# Designing a minibinder against a clostridial flavodoxin-like protein

The target is a flavodoxin-like domain-containing protein from Clostridia, possibly one domain of it.

Target sequence: MKILVAYSSKTGNTKKLAGGIYSIIKKDMTEHEVKFANMKNVKNTAEYDVILAGYWVDKGSPNKEATKFLSTITGKRIGIFATLGAYPDSKHGADSLVRGEDLVKDNNEIIGKFICQGAVNPKFLELFRSITETPDASEKGVKAILKGKLADTEFVKNHAMTPERIKMYQIAETHPNNLDIKFAANLFKERI

Starting binder sequence: GKRREKEIKKLIKTIIARFLEYDSWYKKNKGKLSEEELEEKFFELYEEVSEILDEIEELEKEQ

The predicted pose of the binder on its target:
Amino acid sequence: MKILVAYSSKTGNTKKLAGGIYSIIKKDMTEHEVKFANMKNVKNTAEYDVILAGYWVDKGSPNKEATKFLSTITGKRIGIFATLGAYPDSKHGADSLVRGEDLVKDNNEIIGKFICQGAVNPKFLELFRSITETPDASEKGVKAILKGKLADTEFVKNHAMTPERIKMYQIAETHPNNLDIKFAANLFKERI
Amino acid sequence: GKRREKEIKKLIKTIIARFLEYDSWYKKNKGKLSEEELEEKFFELYEEVSEILDEIEELEKEQ
Repeated sequence: MKILVAYSSKTGNTKKLAGGIYSIIKKDMTEHEVKFANMKNVKNTAEYDVILAGYWVDKGSPNKEATKFLSTITGKRIGIFATLGAYPDSKHGADSLVRGEDLVKDNNEIIGKFICQGAVNPKFLELFRSITETPDASEKGVKAILKGKLADTEFVKNHAMTPERIKMYQIAETHPNNLDIKFAANLFKERI
Repeated sequence: GKRREKEIKKLIKTIIARFLEYDSWYKKNKGKLSEEELEEKFFELYEEVSEILDEIEELEKEQ
């Protein structure tokens, strides 16, 4: 069979996961031709029997480039995988994966789905951490301006600044990891 | 240059405006929202602000 592992990635999380899946499948399934590509470089999907498609979660849905790519696929056996900052077993994680399934389920055979954490934007995490911290007179520039304007908003103080959310994003910094990659690769490999 | 600095200033103001818009929404609706609804709004804010922070970083690299 001809297998495509295609990804769309902004910060490298989804590329790392897709690259790990590709490497394991290529190594273990030598009877198949396995290709690895950024979705923007895929001209058409007609030549592939199986497509493993990876996206990052953007506002609870597949990112825009991945939405466009997935919406063009028909008549394929497709696996989907995703990365997000939130816990993968949360409602947000589950909903984000369902929205990816919805793009493909009517015209394709879904052979599997996987989602794991990926590191959040480090500048955003730094901003949120700094808002909870005691003011530091050495802070300067854009960070200090944003902290001064944002620290007193009720939404940030009472919802966005929870220790649980900060911990969740700190955990995400170590993902995707080798266990995530192995789990996803084995899941898809058994169903191809 | 001055064009790049002006663009960065505009993006900073946009971040502040987004936070204030979400804060206004929160104040209007607090006590009426589930934790799930609050979480969804936070992720909207996170994604919007992250896009803007990345744009600022790209503009800074062009120097």

All structures and effects on binding described here were computed, and none was measured in an experiment.

## 1. E44K

E44, in the binder's second helix, had no steady contact with the target. Reversing its charge left predicted binding about the same, and the change was not kept. The modelled pose was uncertain, so the lysine's contacts could not be read.

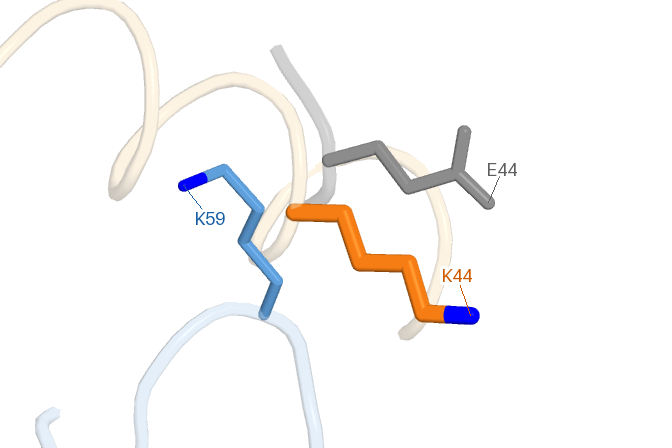
E44K near target K59, with the old side chain in gray, the new one in orange and the target in blue. Here and below, any dashes link polar atoms that lie close in one sampled model; the description keeps to bonds found in a majority of the models.

## 2. E36H

Earlier in the same helix, E36 lay against target K91. With histidine there, predicted binding was essentially unchanged, and the parent sequence stayed. H36 found no stable partner, suggesting that the original contact contributed little.

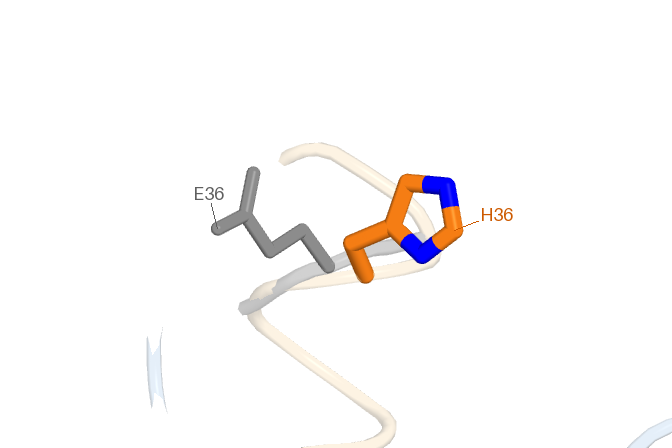
E36H, with the old binder overlaid on the new pose and no target residue close enough to draw.

## 3. E36S

This design shortened the same glutamate, next to target K91, to serine. The predicted effect was neutral, and the change was dropped. The complex could not be placed reliably, so this only weakly supported the idea that position 36 was tolerant.

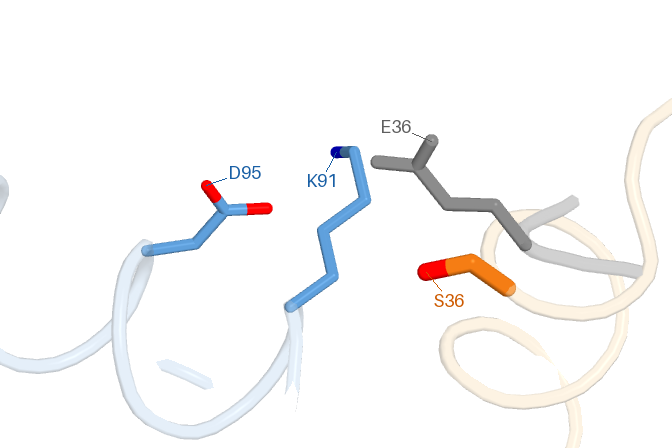
E36S with target K91 and D95.

## 4. E40A

E40, in the second helix, only grazed target H92 and R99. The alanine design was predicted to bind much more tightly and became the parent sequence.

A40 sat against target K91 and H92, and its backbone hydrogen-bonded to H92. Binder E37 and E44 now reached target K91 and K59, respectively, although a few contacts elsewhere, including two with target F155, were lost. Removing a long, charged side chain probably let the helix settle closer to the target.

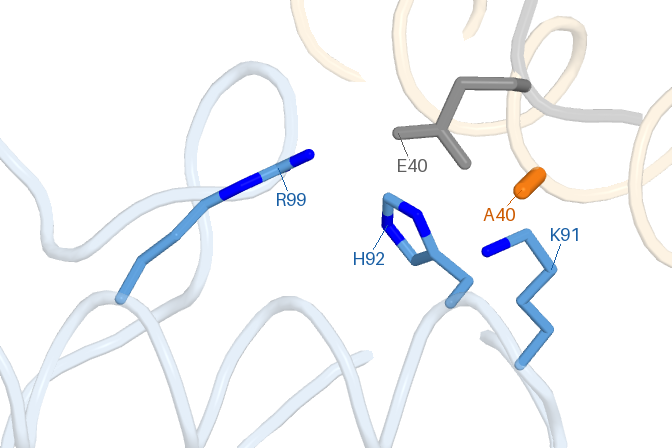
E40A with target K91, H92 and R99.

## 5. E36N+E47K

Binder E36 touched target K91. E47, midway along the second helix, contacted target V57, D58 and H92, and hydrogen-bonded to H92 and the backbone of K59 and G60. Changing both gave a far poorer predicted binder, which was discarded.

No dependable pose emerged. E47K was the likelier cause, since position 36 had tolerated other residues and lysine cannot accept hydrogen bonds as a carboxylate does, but this design did not separate the changes.

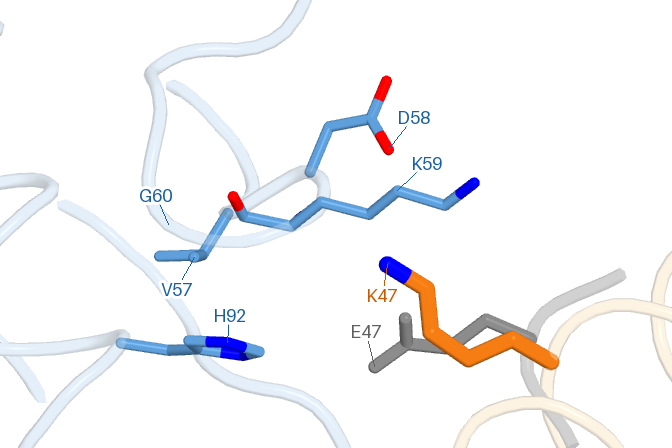
E47K with target V57, D58, K59, G60 and H92.

## 6. Y46Q

Y46, in the second helix, rested on target V120 and F124 and hydrogen-bonded to the backbone of N121. With glutamine, predicted binding was greatly improved, and Y46Q joined E40A in the parent sequence.

Q46 still touched V120 and F124 but now hydrogen-bonded to target Y169. Binder L20 and L53 gained contacts with target L150 and L127, respectively, while binder F42 left F124. A slimmer, neutral side chain with enough reach for Y169 may have fitted this site better than the ring.

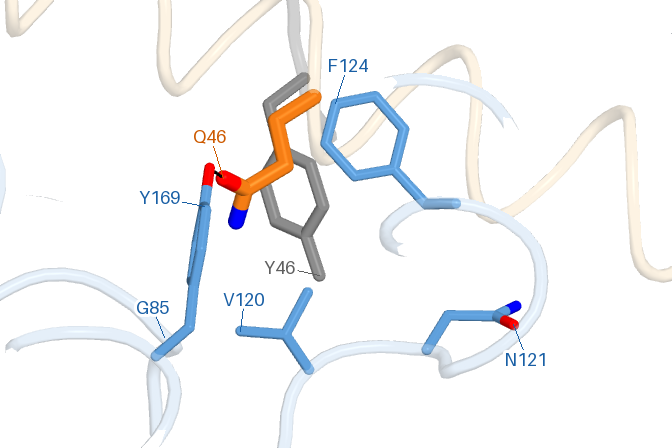
Y46Q with target G85, V120, N121, F124 and Y169.

## 7. K27R

K27, in the binder's first helix, touched target E154. Arginine made no appreciable difference to predicted binding and was not adopted. It made the same contact, as might be expected of another long, positive side chain beside a glutamate.

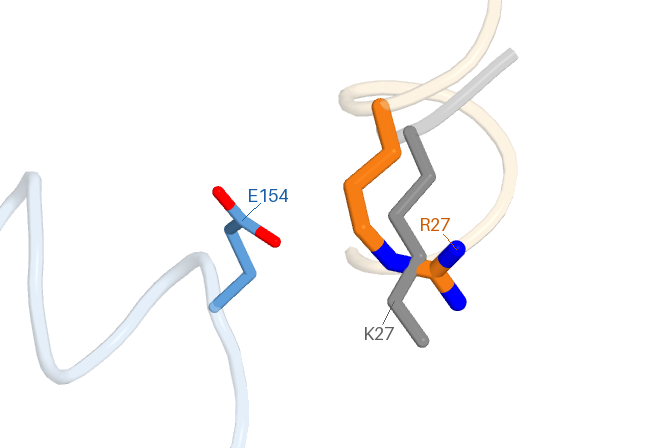
K27R with target E154.

## 8. E44Y

In the parent sequence, E44 now leaned on target K59. A tyrosine here left predicted binding about level, so the glutamate stayed.

Y44 reached target K59, G60 and H92 and hydrogen-bonded to R99. However, binder E47 lost its packing against target D58 and H92, and binder E51 came near the like-charged D58. These costs may have cancelled the gains.

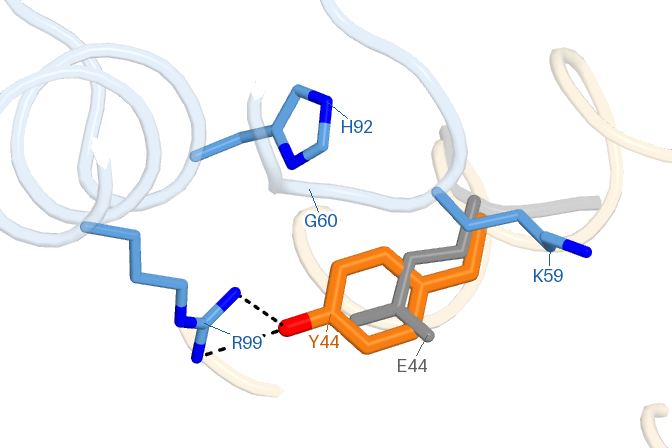
E44Y with target K59, G60, H92 and R99.

## 9. E37W

E37, near the start of the second helix, contacted target K91. The tryptophan design was expected to be a much weaker binder and was set aside.

W37 made no lasting contact. Binder F43 also lost target H92, and binder Q46 lost its hydrogen bond to target Y169. Giving up an acid beside a lysine may have mattered, as may these wider shifts in how the helix sat.

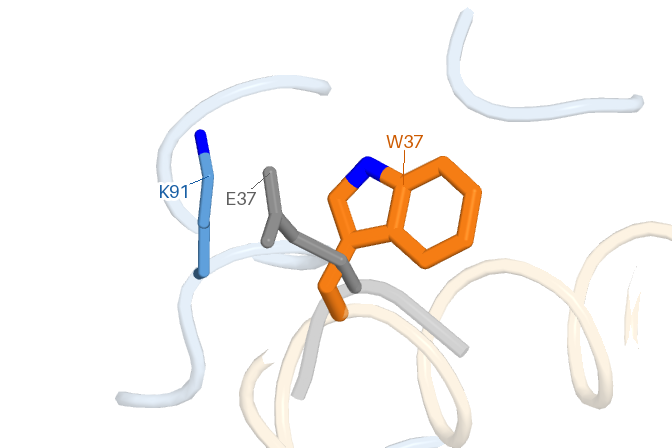
E37W with target K91.

## 10. E36D+F43L

Both changes fell in the second helix, where E36 touched target K91 and F43 lay on target A86, H92 and M168. Their combined predicted effect was negative, and neither was kept.

D36 still met K91, whereas L43 kept A86 and H92 but missed M168. Farther along, binder D54 lost its salt bridges to target K10 and K123. Leucine may have filled the site less well than phenylalanine, though its effect was not isolated.

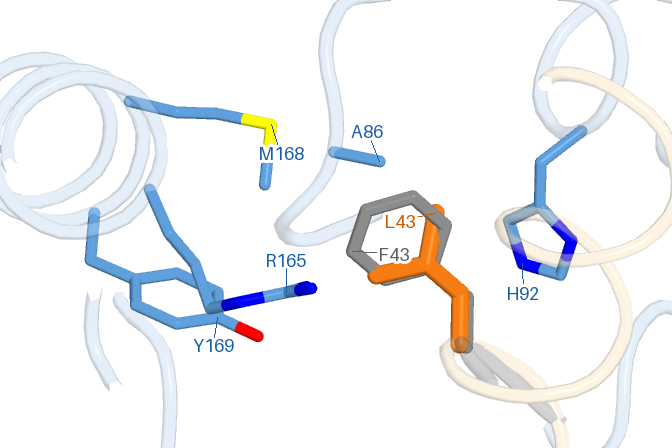
F43L with target A86, H92, R165, M168 and Y169.

## 11. F42V

F42, in the second helix, was nestled against target F128, F155 and R165. With valine, the design was predicted to bind far more weakly, and the parent sequence stood.

V42 touched target F155, H159, A160 and R165, but not F128. The contacts of binder E37 with target K91, A40 with H92 and Q46's hydrogen bond to Y169 also disappeared. A short, branched side chain probably could not replace a ring among the target's aromatics, and valine also favors helices less.

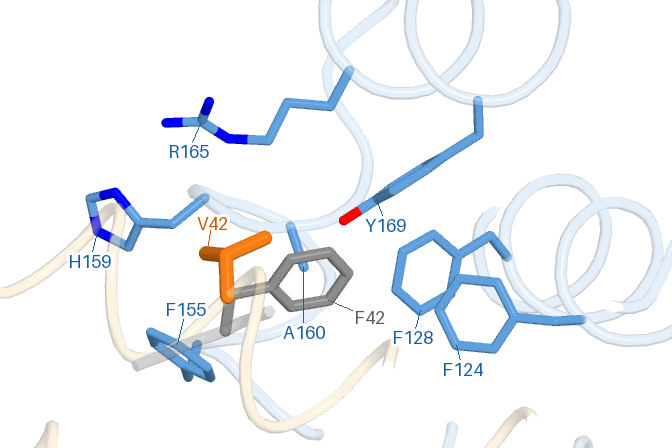
F42V with target F124, F128, F155, H159, A160, R165 and Y169.

## 12. S50L

S50, in the second helix, sat against target N121 and hydrogen-bonded to it through the backbone. Leucine sharply reduced predicted binding and was rejected.

L50 touched target N121, K123 and F124, but the hydrogen bond was gone, as were the contacts of binder Q46 with target Y169 and binder E37 with target K91. The extra bulk probably pushed the helix out of its close fit.

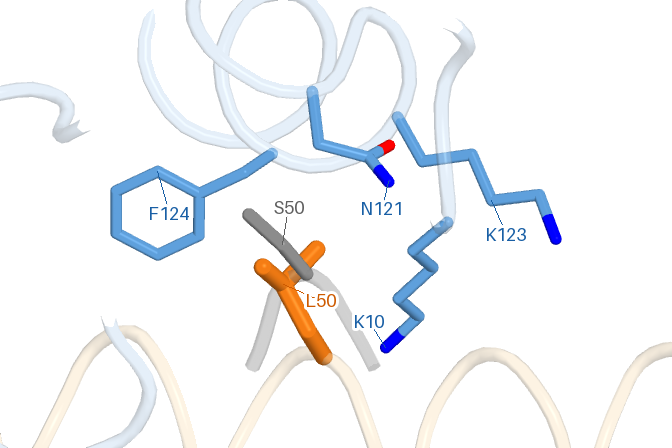
S50L with target K10, N121, K123 and F124.

## 13. D23M+E57H

D23, in the first helix, touched target T153 and F155 and hydrogen-bonded to the backbone of E154 and F155. E57, late in the second helix, formed a salt bridge with target K123. The double change gave a better predicted binder, and both were carried forward with E40A and Y46Q.

M23 gave up the hydrogen bonds, kept T153 and F155, and reached target L150, which binder L20 no longer touched. H57 stayed against K123 without the salt bridge. Methionine plausibly suited this largely nonpolar patch, but neither change was tested alone.

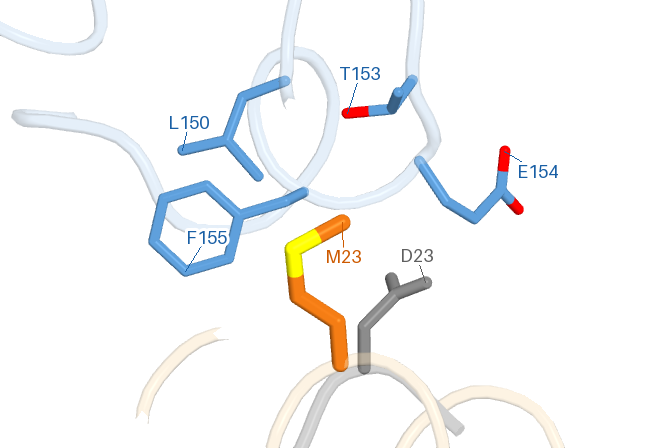
D23M with target L150, T153, E154 and F155.

## 14. I16M+Q46N

I16, in the first helix, rested on target I145, L146 and K149, while binder Q46 touched target F124 and hydrogen-bonded to Y169. Together the changes had a strongly negative predicted effect and were abandoned.

M16 kept the same partners, and N46 still touched F124 and bonded to Y169, though it no longer packed against that ring. Binder D54 lost its salt bridge to target K123, and H57 lost contact with it too. The shorter asparagine may have pulled the helix out of position, but the contacts did not clearly explain so large a drop or single out either change.

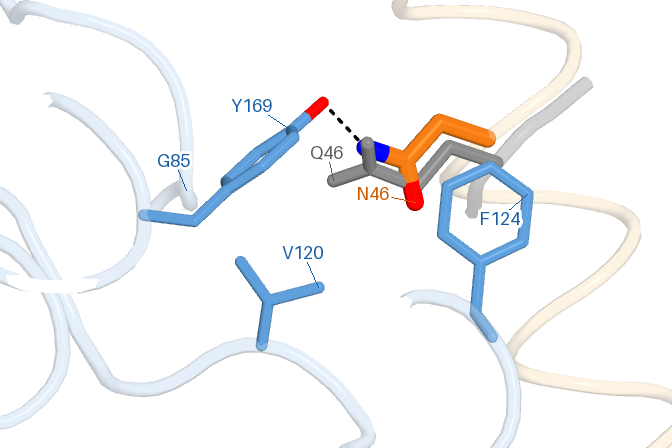
Q46N with target G85, V120, F124 and Y169.

## 15. E37S+S50F

Binder E37 lay beside target K91, and binder S50 against target N121. Replacing both produced a design expected to be a far weaker binder, so the parent sequence remained.

S37 had no consistent partner, while F50 spread over target N121, K123 and F124. The pose shifted, separating binder E36, A40 and F43 from target K91, H92 and A86, respectively. Crowding at position 50 was a plausible cause, as with leucine, but losing E37 could also have contributed.

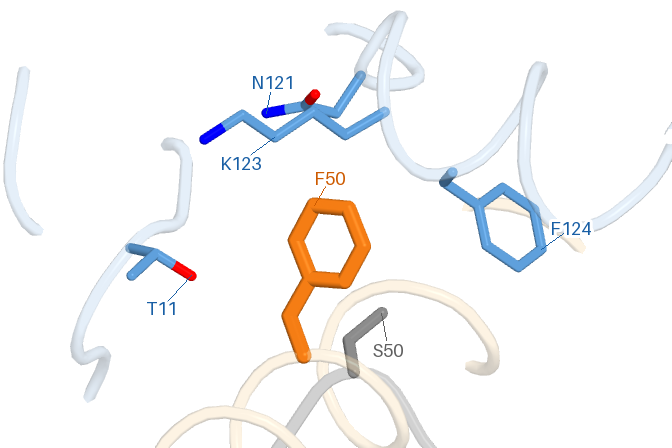
S50F with target T11, N121, K123 and F124.

## 16. A40S+E51Q

Binder A40 touched target H92. E51, also in the second helix, lay on target W56 and formed a salt bridge with K10. Predicted binding was effectively unchanged by the pair, and neither was retained.

S40 hydrogen-bonded to H92 through both side chain and backbone. Q51 stayed on W56 and traded the salt bridge for a hydrogen bond to K10. Both changes roughly preserved size and partners, which may explain the tie, although opposing effects could have cancelled.

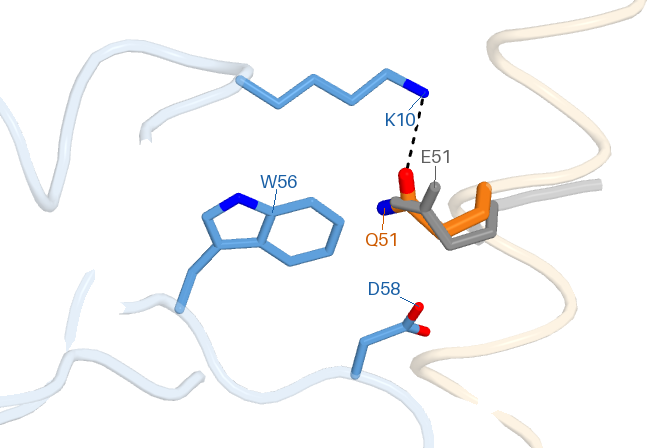
E51Q with target K10, W56 and D58.

## 17. E47V

Binder E47 lay along target V57, D58 and K59, with hydrogen bonds to H92 and the backbone of K59 and G60. The valine design was predicted to bind much more weakly and was not taken forward.

Its pose was too uncertain to read. Valine has no side-chain hydrogen-bond acceptor, so this single change supported the inference that the glutamate anchored the binder to the target loop, consistent with the design containing E47K.

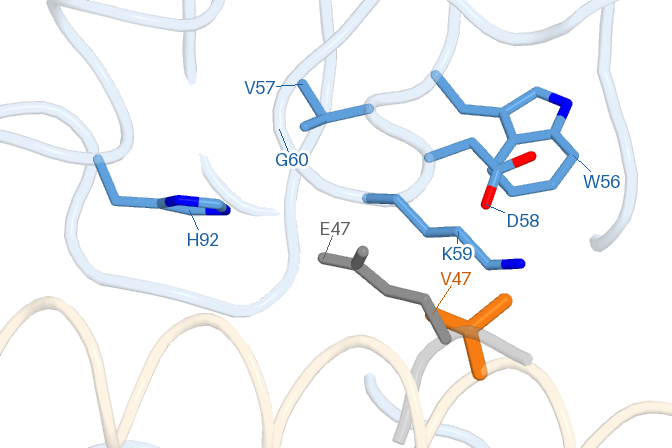
E47V with target W56, V57, D58, K59, G60 and H92.

## 18. Q46E

Binder Q46 contacted target F124 and hydrogen-bonded to Y169. Swapping its amide for a carboxylate reduced predicted binding, and glutamine was retained.

E46 touched target V120 and F124 but lost Y169. Because the two side chains are nearly the same shape, the likely cost was placing a charge in nonpolar surroundings without that hydrogen bond.

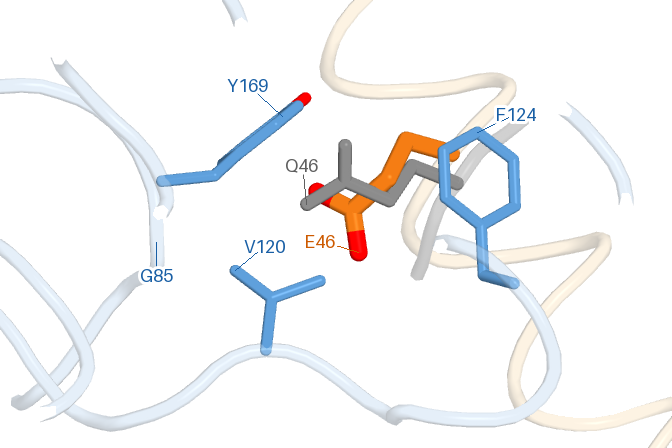
Q46E with target G85, V120, F124 and Y169.

## The resulting design

The best design was D23M+E40A+Y46Q+E57H. It was predicted to bind far more tightly than the starting binder, with a confidently modelled interface.

Final binder sequence: GKRREKEIKKLIKTIIARFLEYMSWYKKNKGKLSEEELEAKFFELQEEVSEILDEIHELEKEQ

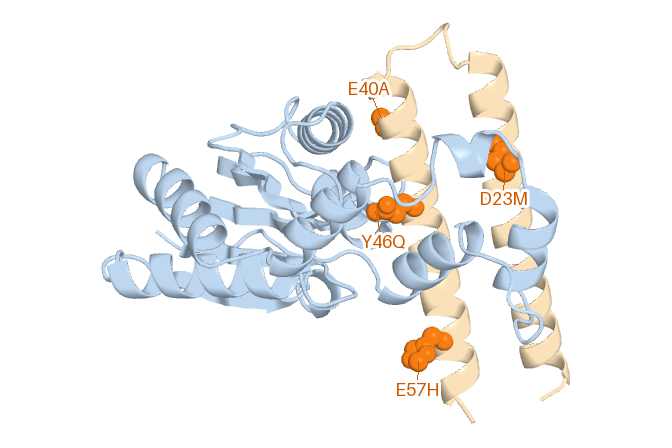
The final complex, with the target in pale blue, the binder in pale orange and the changed side chains as orange spheres.

## What this target wants from a binder

The predictions favored a closely seated second helix. They called for a small residue at binder position 40, alanine or possibly serine, against target H92, and for serine at 50 against target N121. Glutamate was preferred at 47, bonding to target H92 and the K59–G60 backbone, and neutral glutamine at 46, between target F124 and Y169. Phenylalanine was favored at 42, against target F128, and less certainly at 43, against target A86, H92 and M168. Glutamate at 37, beside target K91, also appeared worth keeping.

In the first helix, binder I12, I16, F19 and M23 covered a nonpolar surface including target V142, I145, L146, L150 and F155, though none was tested alone. Methionine at 23 was favored only together with histidine at 57. Binder positions 27, 36 and 44 tolerated the single changes tried without any predicted gain.

The predictions argued against bulk at binder position 50, tryptophan at 37, valine at 42, tyrosine or an acid at 46, and losing the carboxylate at 47. Extra local contacts were a poor guide when they came at the expense of the fit along the rest of the helix.